# An antibody Fv on the strands of a CsgH-like protein

The surface covered by this antibody Fv was a stretch of β-strands on a CsgH-like domain-containing protein from Rhodopseudomonas. Lysines and arginines lay there beside aspartates, with small residues such as alanine and serine among them.

Target sequence: MAVDQVPPVVQCEVEAAVSGGHVTLQGVITAVRDGAGSYKLAVDKAGAAGTSRIKQAGAFTAIAEQRVTVGNVVLDYSSANRYAARLDVSFGSVTIQCNLDPETVK

Starting design: VH: QVQLQESGPGLVKPSQTLSLTCSFSGFSLDKPFLEVGWIRQPSGKGLEWLAYINRFDGKGYNPSLKSRLTISKDTSKNQVSLKITSVTAADTAVYFCARSDSDYYDYWGQGTLVTVSS VL: DIQMTQSTSSLSASVGDRVTITCRASQRIYQWLAWYQQKPGKAVKLLIYYASNLQSGVPSRFSGSGSGTDYTLTISSLQQEDFATYFCQQFVGDSYTFGQGTKLEIK

Predicted structure:
Amino acid sequence: MAVDQVPPVVQCEVEAAVSGGHVTLQGVITAVRDGAGSYKLAVDKAGAAGTSRIKQAGAFTAIAEQRVTVGNVVLDYSSANRYAARLDVSFGSVTIQCNLDPETVK
Amino acid sequence: QVQLQESGPGLVKPSQTLSLTCSFSGFSLDKPFLEVGWIRQPSGKGLEWLAYINRFDGKGYNPSLKSRLTISKDTSKNQVSLKITSVTAADTAVYFCARSDSDYYDYWGQGTLVTVSS
Amino acid sequence: DIQMTQSTSSLSASVGDRVTITCRASQRIYQWLAWYQQKPGKAVKLLIYYASNLQSGVPSRFSGSGSGTDYTLTISSLQQEDFATYFCQQFVGDSYTFGQGTKLEIK
């Protein structure tokens, strides 16, 4: 039997949670095999008070098909602000990027 | 074909504001990972990163120069601008703009020389 | 802030030589590093991204390696067109700082 599809070696997303007047942003990584990797998380906040960027970088260890949470950015929340994020991930020889569009943060 | 071109005044007097424009073609700041940055190089010296801007109007500045720098964009014209206030002879340099796709500056302009002189 | 140090400012070599250029970061940068080539009168060219990935259109004689704080660019067999200044740049810190550059000259 032939395999009709090949799953991505590594996938990522950025999650945002609004609670208690704050927004928390974290990266989530899932890999098809065990291994080591690195990440860089950048969060942009823009609003009437100006702009800022928070950056976090580090290593991670993946266990096959288990979620790995990376980074932890906590900012004051206002519906008047825009929050964008970019997660860059390297796992083995593969690099991927994923983002959080400002329109998805309430 | 991706291209970037800097334009600037050539000569600026001390204490004035230096204004630079990056005009680009072959891409727009409409993709999540694209940024335009500014880099300068004094004659015979190394490269100094100045600022970036992305499609969400997210901005970063070199901390040692932050109080004098302002970056802005006009997405309808595919232009990014940089202003440097209160210039001195130390601001004499070739100024480059460059595109970043996921951080790495993959296309650079040719640079424009700005001289700060009385 | 993260400082990048290229301890060798100038390097003399001959066509056909193997050349190694080094770059050190003041803290771990997790391979978020690029190498660039600069020639007079020409636009700066990206050679290597993420410490070891060869940019499209760059000859295979260029390679990058490193981890932690120590990174290298290697040219396996130097060609006449490779005489230039080479810069590293990190993308982890608040400022995307460059190394001071290493000028590669004809011996």
């Amino acid at each position: 039997m032939a395999v009709d599809q090949v799953p991505p070696v590594v996938q990522c997303e950025v999650e945002a949670a609004v609670s208690g007047g704050h927004v928390t942003l974290q990266g989530v990584i899932t890999a098809v095999r065990d291994g080591a990797g690195s990440y860089k998380l950048a969060v942009d906040k823009a609003g009437a008070a100006g702009t800022s960027r928070i950056k976090q970088a580090g290593a991670f260890t993946a266990i096959a098909e288990q979620r790995v949470t990376v980074g932890n950015v906590v900012l004051d929340y206002s519906s008047a602000n825009r929050y964008a994020a970019r997660l860059d991930v390297s796992f083995g020889s593969v690099t991927i990027q994923c983002n959080l569009d400002p329109e998805t943060v309430k | 074909q991706v291209q970037l071109q800097e334009s600037g005044p050539g000569l600026v007097k001390p204490s004035q504001t230096l204004s630079l424009t990056c005009s680009f073609s072959g891409f727009s700041l409409d993709k999540p990972f694209l940024e335009v940055g500014w880099i300068r190089q004094p004659s015979g010296k190394g490269l100094e990163w100045l600022a970036y801007i992305n499609r969400f109007d997210g901005k970063g500045y070199n901390p040692s120069l932050k109080s004098r720098l302002t970056i802005s964009k006009d997405t309808s014209k595919n232009q990014v601008s940089l202003k440097i206030t209160s210039v001195t002879a130390a601001d004499t340099a070739v100024y480059f703009c460059a595109r970043s796709d996921s951080d790495y500056y993959d296309y650079w302009g040719q640079g424009t020389l700005v001289t700060v002189s009385s | 802030d993260i400082q990048m140090t290229q301890s060798t400012s100038s390097l003399s070599a001959s066509v056909g030589d193997r050349v190694t250029i080094t770059c050190r970061a003041s803290q771990r940068i997790y391979q978020w590093l690029a190498w660039y080539q600069q020639k007079p009168g020409k636009a700066v060219k990206l050679l290597i991204y993420y410490a070891s990935n060869l940019q499209s259109g760059v000859p295979s004689r260029f390679s990058g390696s490193g981890s932690g704080t120590d990174y290298t660019l290697t040219i396996s067999s130097l060609q006449q067109e490779d005489f230039a200044t080479y810069f590293c740049q990190q993308f982890v810190g608040d400022s995307y700082t460059f190394g001071q550059g290493t000028k590669l000259e004809i011996k």

Every structure and outcome described here was predicted by a model, and none was measured in an experiment. Each mutant was compared with the baseline, the best design up to that point. Numbering runs sequentially along each chain and follows no antibody scheme.

## The light-chain loops and their heavy-chain neighbours

The first mutant carried light-chain Y30L/W32Y/Y96P. In CDR-L1, Y30 had rested on target A57, G58 and A59, and W32 on target Y39, K40 and D88. In CDR-L3, Y96 had hydrogen-bonded to target R53 and touched K55.

Predicted affinity was about unchanged, and the baseline stayed. L30 and P96 made little contact, but in a shifted pose Y32 hydrogen-bonded to the backbone of target L41 and Q56, perhaps offsetting the losses.

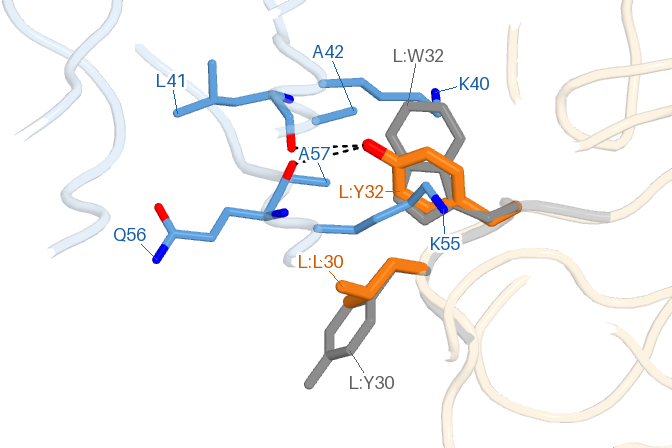
Light-chain W32Y and Y30L near target K40, L41, K55 and Q56, with the old binder laid onto the new pose, old side chains gray, new ones orange and target residues blue. The close-ups each come from a single predicted structure, whose polar contacts are dashed; only those that persist from model to model count as bonds in the text.

Light-chain Y50F removed a CDR-L2 hydroxyl that had hydrogen-bonded to target S38 and S90. The substitution was predicted to be harmless but was not kept. The ring still lay against both serines, suggesting that those bonds added little, as is common where water can replace them.

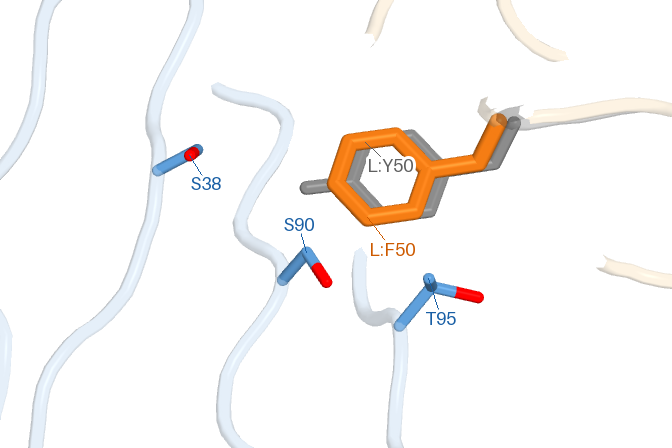
Light-chain Y50F beside target S38, S90 and T95.

Heavy-chain Y52M came with light-chain N53L/D94W. The CDR-H2 tyrosine had hydrogen-bonded to target D44 and R53, while the light-chain residues had only grazed target T95 and K55, respectively. This was a far poorer predicted binder, with no reliable placement on the target. Losing the tyrosine's bonds or adding a bulky tryptophan could have been responsible.

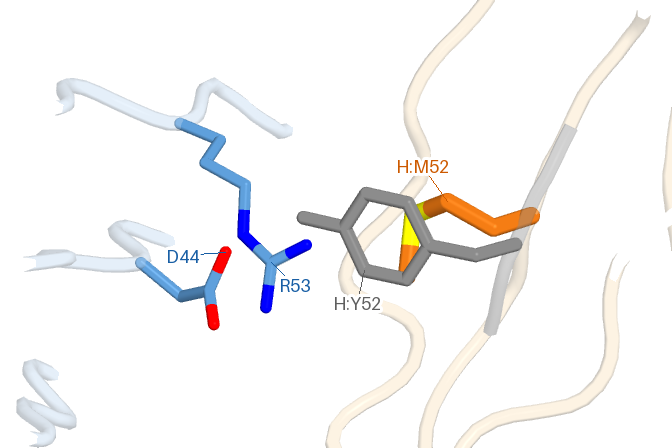
Heavy-chain Y52M with target D44 and R53.

Light-chain V92T put a hydroxyl on a CDR-L3 side chain that had leaned on target A57. Predicted affinity held about level, and valine stayed. Threonine only brushed target K55, and the Fv moved, losing heavy-chain bonds to target K40, D44 and R53 while gaining contacts that included T51 and R82. The exchange may have been roughly even.

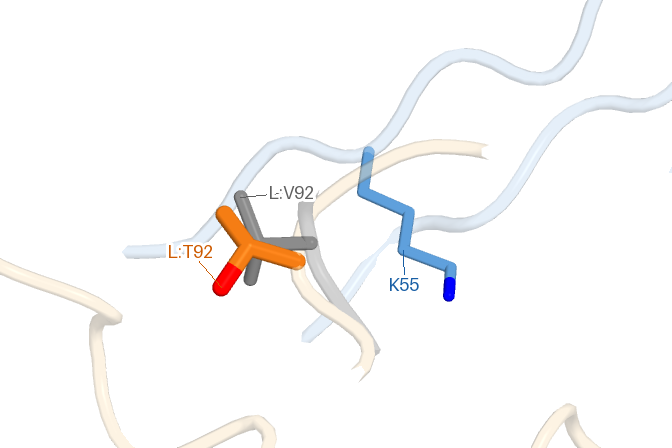
Light-chain V92T near target K55, with the old binder laid onto the new pose.

Heavy-chain S102D, at a CDR-H3 position touching target Q97, was combined with light-chain W32Y/S95P. W32 had covered target Y39, K40 and D88, and S95 had scarcely reached target K55. Predicted affinity fell.

The new aspartate paired with target R86 but sat near the like-charged D88. Light-chain Y32 again bonded to the backbone of target Q56 in a shifted pose, and heavy-chain D103 lost its salt bridge to target K40. Repulsion and lost contacts may have outweighed the new pairing.

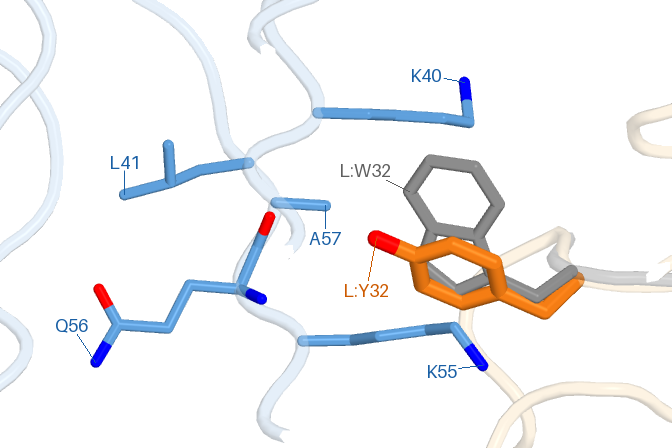
Light-chain W32Y near target K40, K55 and Q56, with the old binder laid onto the new pose.

## The charged centre

Heavy-chain D103Q was joined by light-chain W32D/V92Q. D103 had formed salt bridges with target K40 and R86, W32 had also lain against K40, and V92 had touched target A57. The set was expected to hurt greatly, and no dependable complex emerged. Removing both a counter-charge and an aromatic neighbour from target K40 was a plausible cause.

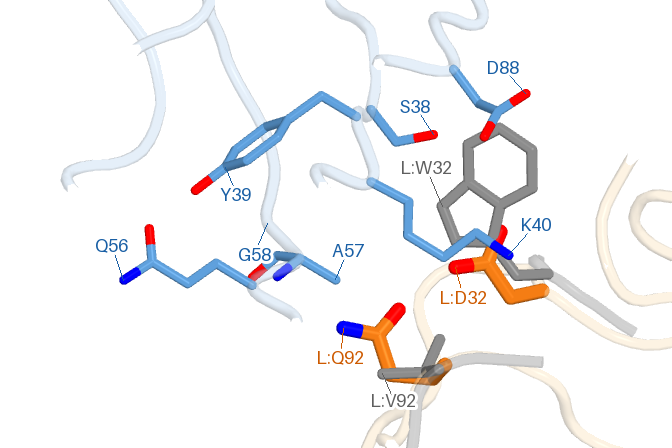
Light-chain W32D and V92Q laid onto the earlier pose, near target Y39, K40, A57 and D88.

The next mutant paired heavy-chain E35Q with light-chain D94R. E35, in CDR-H1, had formed salt bridges with target R53 and R86, and D94 had sat at the fringe of target K55. Predicted affinity fell steeply, and the Fv could not be placed with confidence. Both substitutions made the binder more positive opposite basic residues, a likely mismatch, though neither was tested alone.

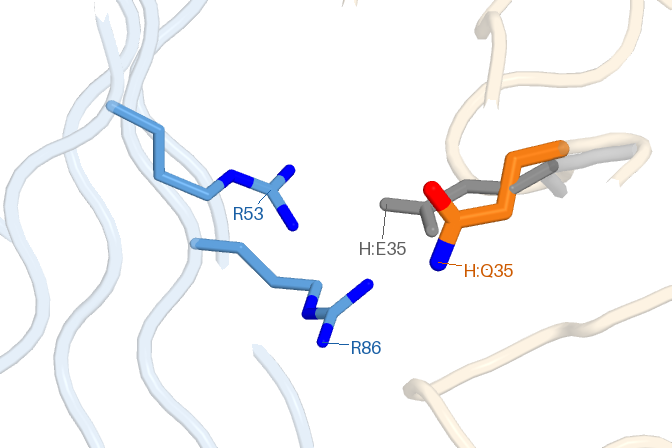
Heavy-chain E35Q laid onto the earlier pose, with target R53 and R86.

## CDR-H2 and CDR-H3

Heavy-chain R55Y/G58I was tried with light-chain D94N. In CDR-H2, R55 had formed a salt bridge with target D101, and G58 had hardly reached target D44. D94 had made only glancing contact with target K55. Predicted affinity rose, and this mutant became the baseline.

Heavy-chain I58 now lay against target D44, T51 and R53, and heavy-chain P32, F33 and F56 gained packing. Heavy-chain Y55 had no lasting contact, and light-chain N94 remained marginal. Isoleucine may have filled space that glycine left empty, but the credit belonged to the three substitutions together.

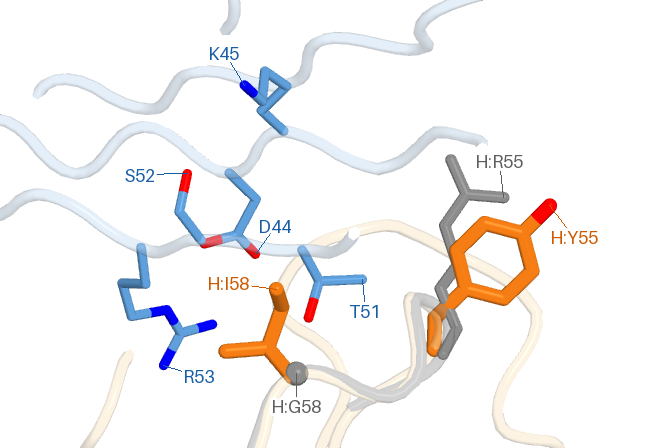
Heavy-chain G58I and R55Y with target D44, T51 and R53, the old binder laid onto the new pose.

Heavy-chain D57N neutralized a CDR-H2 residue that had just skimmed target T51. It was expected neither to help nor to hurt, and was not carried forward. Asparagine was equally peripheral, so charge probably mattered little there.

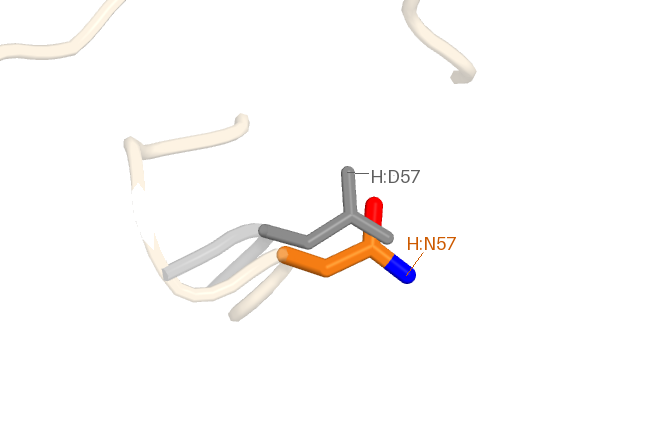
Heavy-chain D57N, with no target residue close enough to be drawn.

Heavy-chain S102Y enlarged a serine that, in this baseline, had hydrogen-bonded to target R86. Predicted affinity hardly moved, so serine stayed. Tyrosine reached target A42, R53 and R86 and bonded to D44, but heavy-chain F33 lost its hold on target A42 and D44. The two rings seemed to compete for one patch.

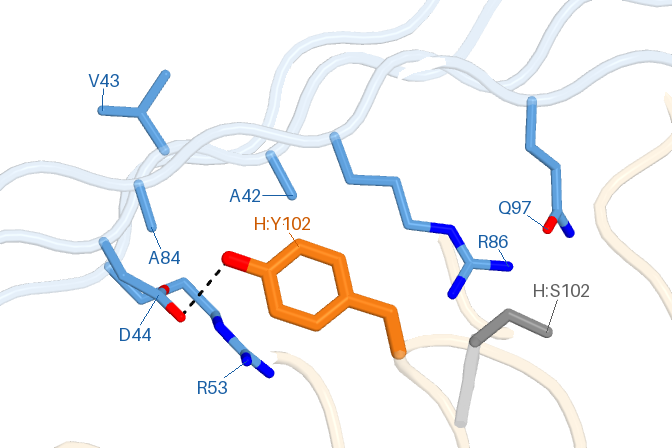
Heavy-chain S102Y among target A42, D44, R53 and R86.

## CDR-L1, CDR-H1 and nearby loops

Light-chain Y30W replaced the ring lying over target A57, G58 and A59, at a residue that also made a backbone hydrogen bond with target S38. The mutant was a better predicted binder and became the baseline. Tryptophan covered the same three residues, while heavy-chain P32 and F56 gained contact with target P102. Small side chains leave a strand's flat backbone accessible, which may have suited the broader ring.

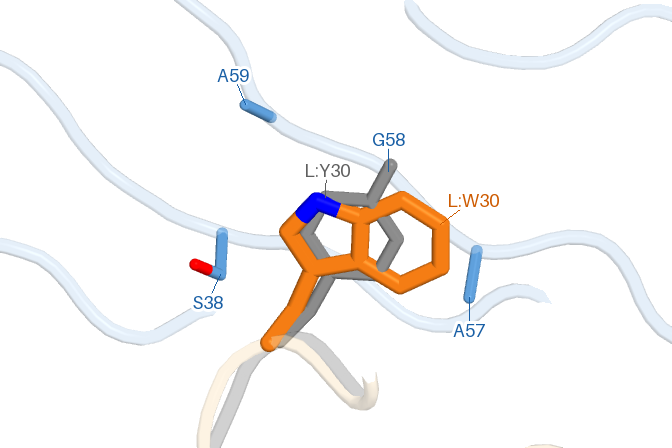
Light-chain Y30W with target S38, A57, G58 and A59.

Heavy-chain F33I altered a CDR-H1 residue that had spanned target A42, D44, R53, A84, A85 and R86. It was predicted to be harmful. Isoleucine touched only target R86 and Q97, suggesting that a short, branched side chain could not reach across the strands as the ring had.

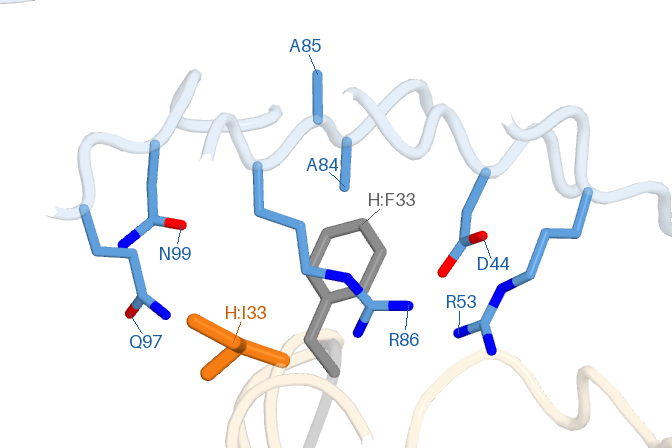
Heavy-chain F33I with target D44, R53, A84, R86 and Q97.

Light-chain Q31V/G93N changed a glutamine at the edge of target S38 and S90 and a glycine with a backbone hydrogen bond to target K55. The pair was predicted to be helpful, and both entered the baseline. Their own contacts stayed much the same and did not explain the gain. Neighbouring light-chain N94 now settled against target R53 and K55, so the effect may have come through loop shape.

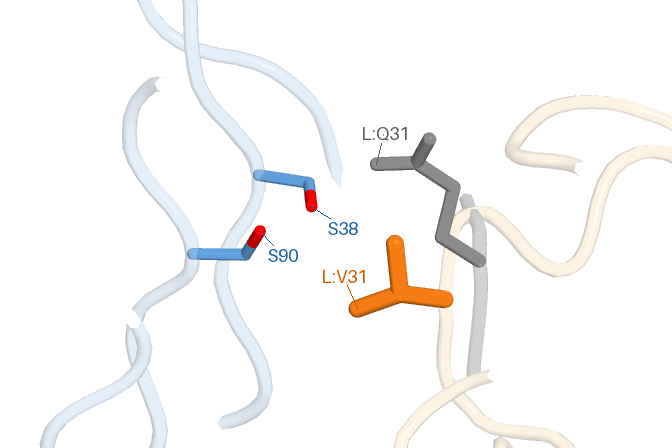
Light-chain Q31V near target S38 and S90.

Heavy-chain F33Q/D103W replaced both the strand-spanning ring and the aspartate that by now paired with target K40, K55 and R86. Predicted affinity dropped. Q33 contacted only target R86, while W103 lay against target A42, R53, K55 and R86 and hydrogen-bonded to D88. The added packing apparently could not repay the loss of the ring and the salt bridges.

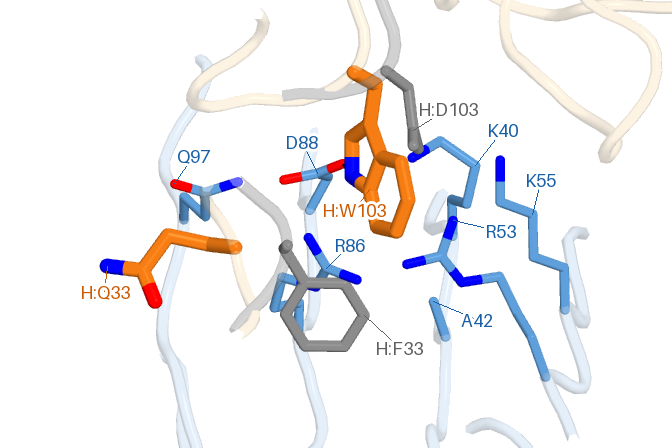
Heavy-chain D103W and F33Q among target K40, R53, K55, R86 and D88.

Light-chain W30L/V31Q/W32F reworked CDR-L1. W30 had covered target S38, A57 and G58, V31 had grazed target S38 and S90, and W32 had met target Y39, K40, D88 and V89. The result was a poorer predicted binder. L30 kept target A57 and G58 and Q31 stayed peripheral, but F32 reached only target Y39 and K40. Reduced coverage by the smaller side chains was a likely contributor.

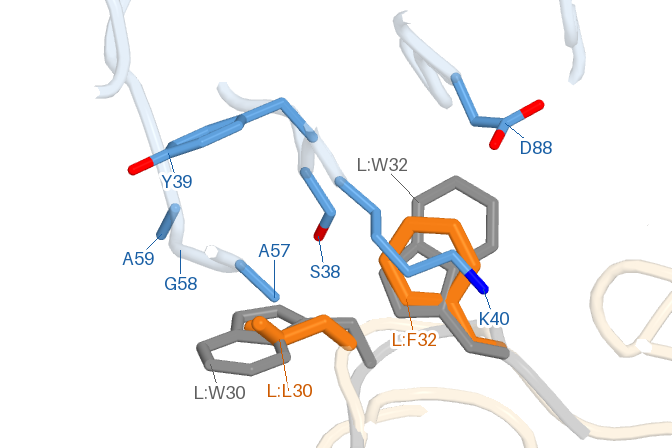
Light-chain W32F and W30L with target Y39, K40, A57, G58 and D88.

Heavy-chain F33I was then combined with light-chain Y96Q. F33 had stretched from target A42 to R86, and Y96 had hydrogen-bonded to target K55. Predicted affinity fell sharply. Neither new residue held the target firmly, and as the pose moved, heavy-chain N54 and I58 lost target D44. Weakening both chains at once may have compounded the damage, although light-chain Y96 had been replaced without net cost in the first mutant.

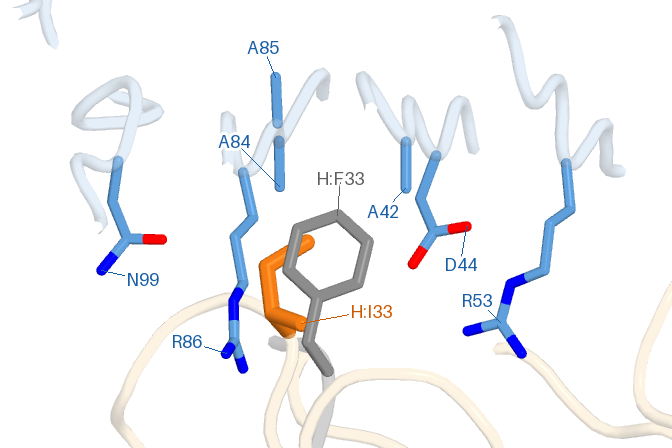
Heavy-chain F33I with target A42, D44, R53, R86 and N99.

## The flanks and the CDR3 loops

Heavy-chain F56W came with light-chain W30F/S95P. F56 had rested on target A46, R82 and A84, and W30 on target S38, A57 and G58, while S95 had no stable partner. This combination was predicted to be very harmful.

In a displaced pose, W56 reached target D101 and P102, F30 lost steady contact, and heavy-chain F33 left target A42 and D44. The larger ring may have drawn the Fv toward one flank, though the smaller ring or the proline could also have contributed.

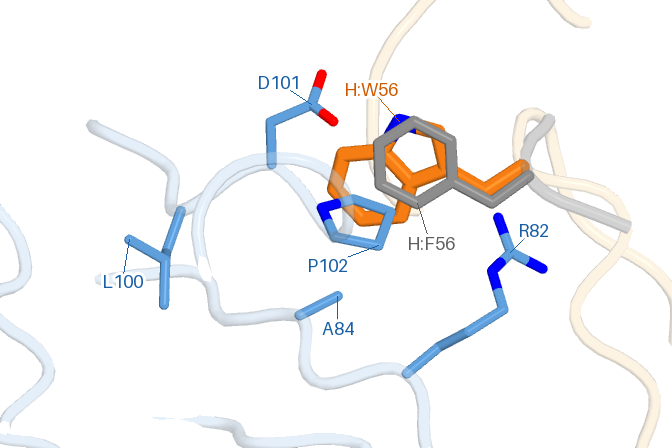
Heavy-chain F56W near target R82, A84, D101 and P102, with the old binder laid onto the new pose.

Heavy-chain S102R/D103Y was paired with light-chain V92E. S102 had hydrogen-bonded to target Q97, D103 had bridged target K40, K55 and R86, and V92 had sat loosely by target K40, K55 and A57. The substitutions were expected to hurt.

R102 paired with target D88 but lay near the like-charged R86, Y103 packed without salt bridges, and E92 made a backbone hydrogen bond with target K55. The pose shifted, and light-chain W30 lost target S38 and A57. A more positive CDR-H3 probably suited this basic patch less well.

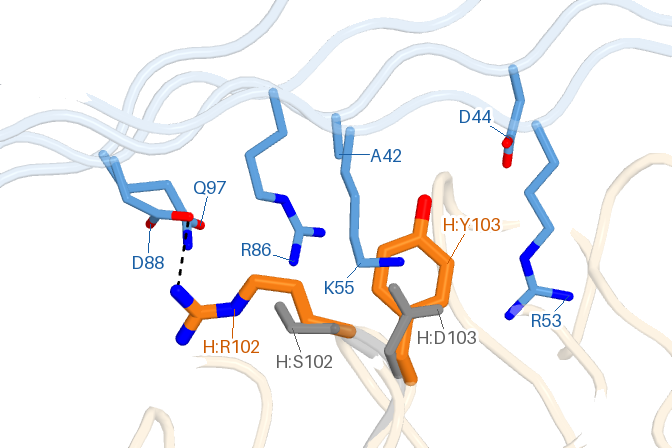
Heavy-chain D103Y and S102R near target R53, K55, R86 and D88, with the old binder laid onto the new pose.

## The whole interface

The best design carried heavy-chain R55Y/G58I and light-chain Y30W/Q31V/G93N/D94N. It was a far better predicted binder than the start, and its interface was modelled with confidence.

Final design: VH: QVQLQESGPGLVKPSQTLSLTCSFSGFSLDKPFLEVGWIRQPSGKGLEWLAYINYFDIKGYNPSLKSRLTISKDTSKNQVSLKITSVTAADTAVYFCARSDSDYYDYWGQGTLVTVSS VL: DIQMTQSTSSLSASVGDRVTITCRASQRIWVWLAWYQQKPGKAVKLLIYYASNLQSGVPSRFSGSGSGTDYTLTISSLQQEDFATYFCQQFVNNSYTFGQGTKLEIK

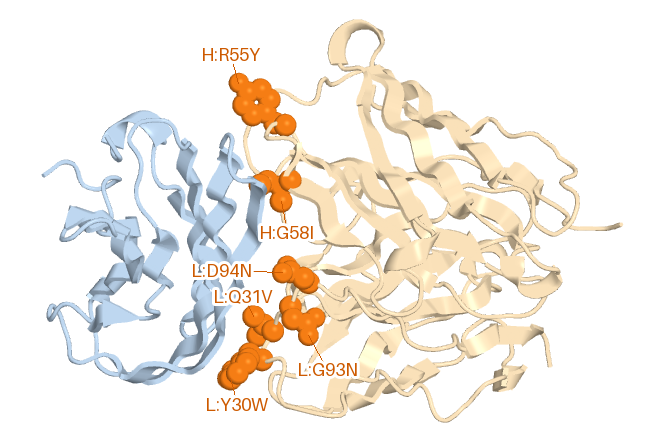
The final complex, with the target pale blue, the binder pale orange and side chains that differ from the start as orange spheres.

The predictions favored an acidic centre with large rings around it. Heavy-chain E35 faced target R53, and heavy-chain D103 faced target K40, K55 and R86. Every mutant lacking either acid lost predicted affinity, though always alongside other substitutions. Single substitutions supported phenylalanine at heavy-chain 33, reaching across the strands, and tryptophan at light-chain 30, over target A57 and G58. Evidence from combinations favored tryptophan at light-chain 32, asparagines at light-chain 93 and 94, and tyrosine, phenylalanine and isoleucine at heavy-chain 52, 56 and 58.

Conservative changes were tolerated at light-chain 50 and 92 and heavy-chain 57. The predictions argued against shrinking heavy-chain F33, trading salt bridges for bulk, and adding positive charge opposite the basic centre. They also favored a neutral residue at heavy-chain 102, where either charge met a like charge on target R86 or D88.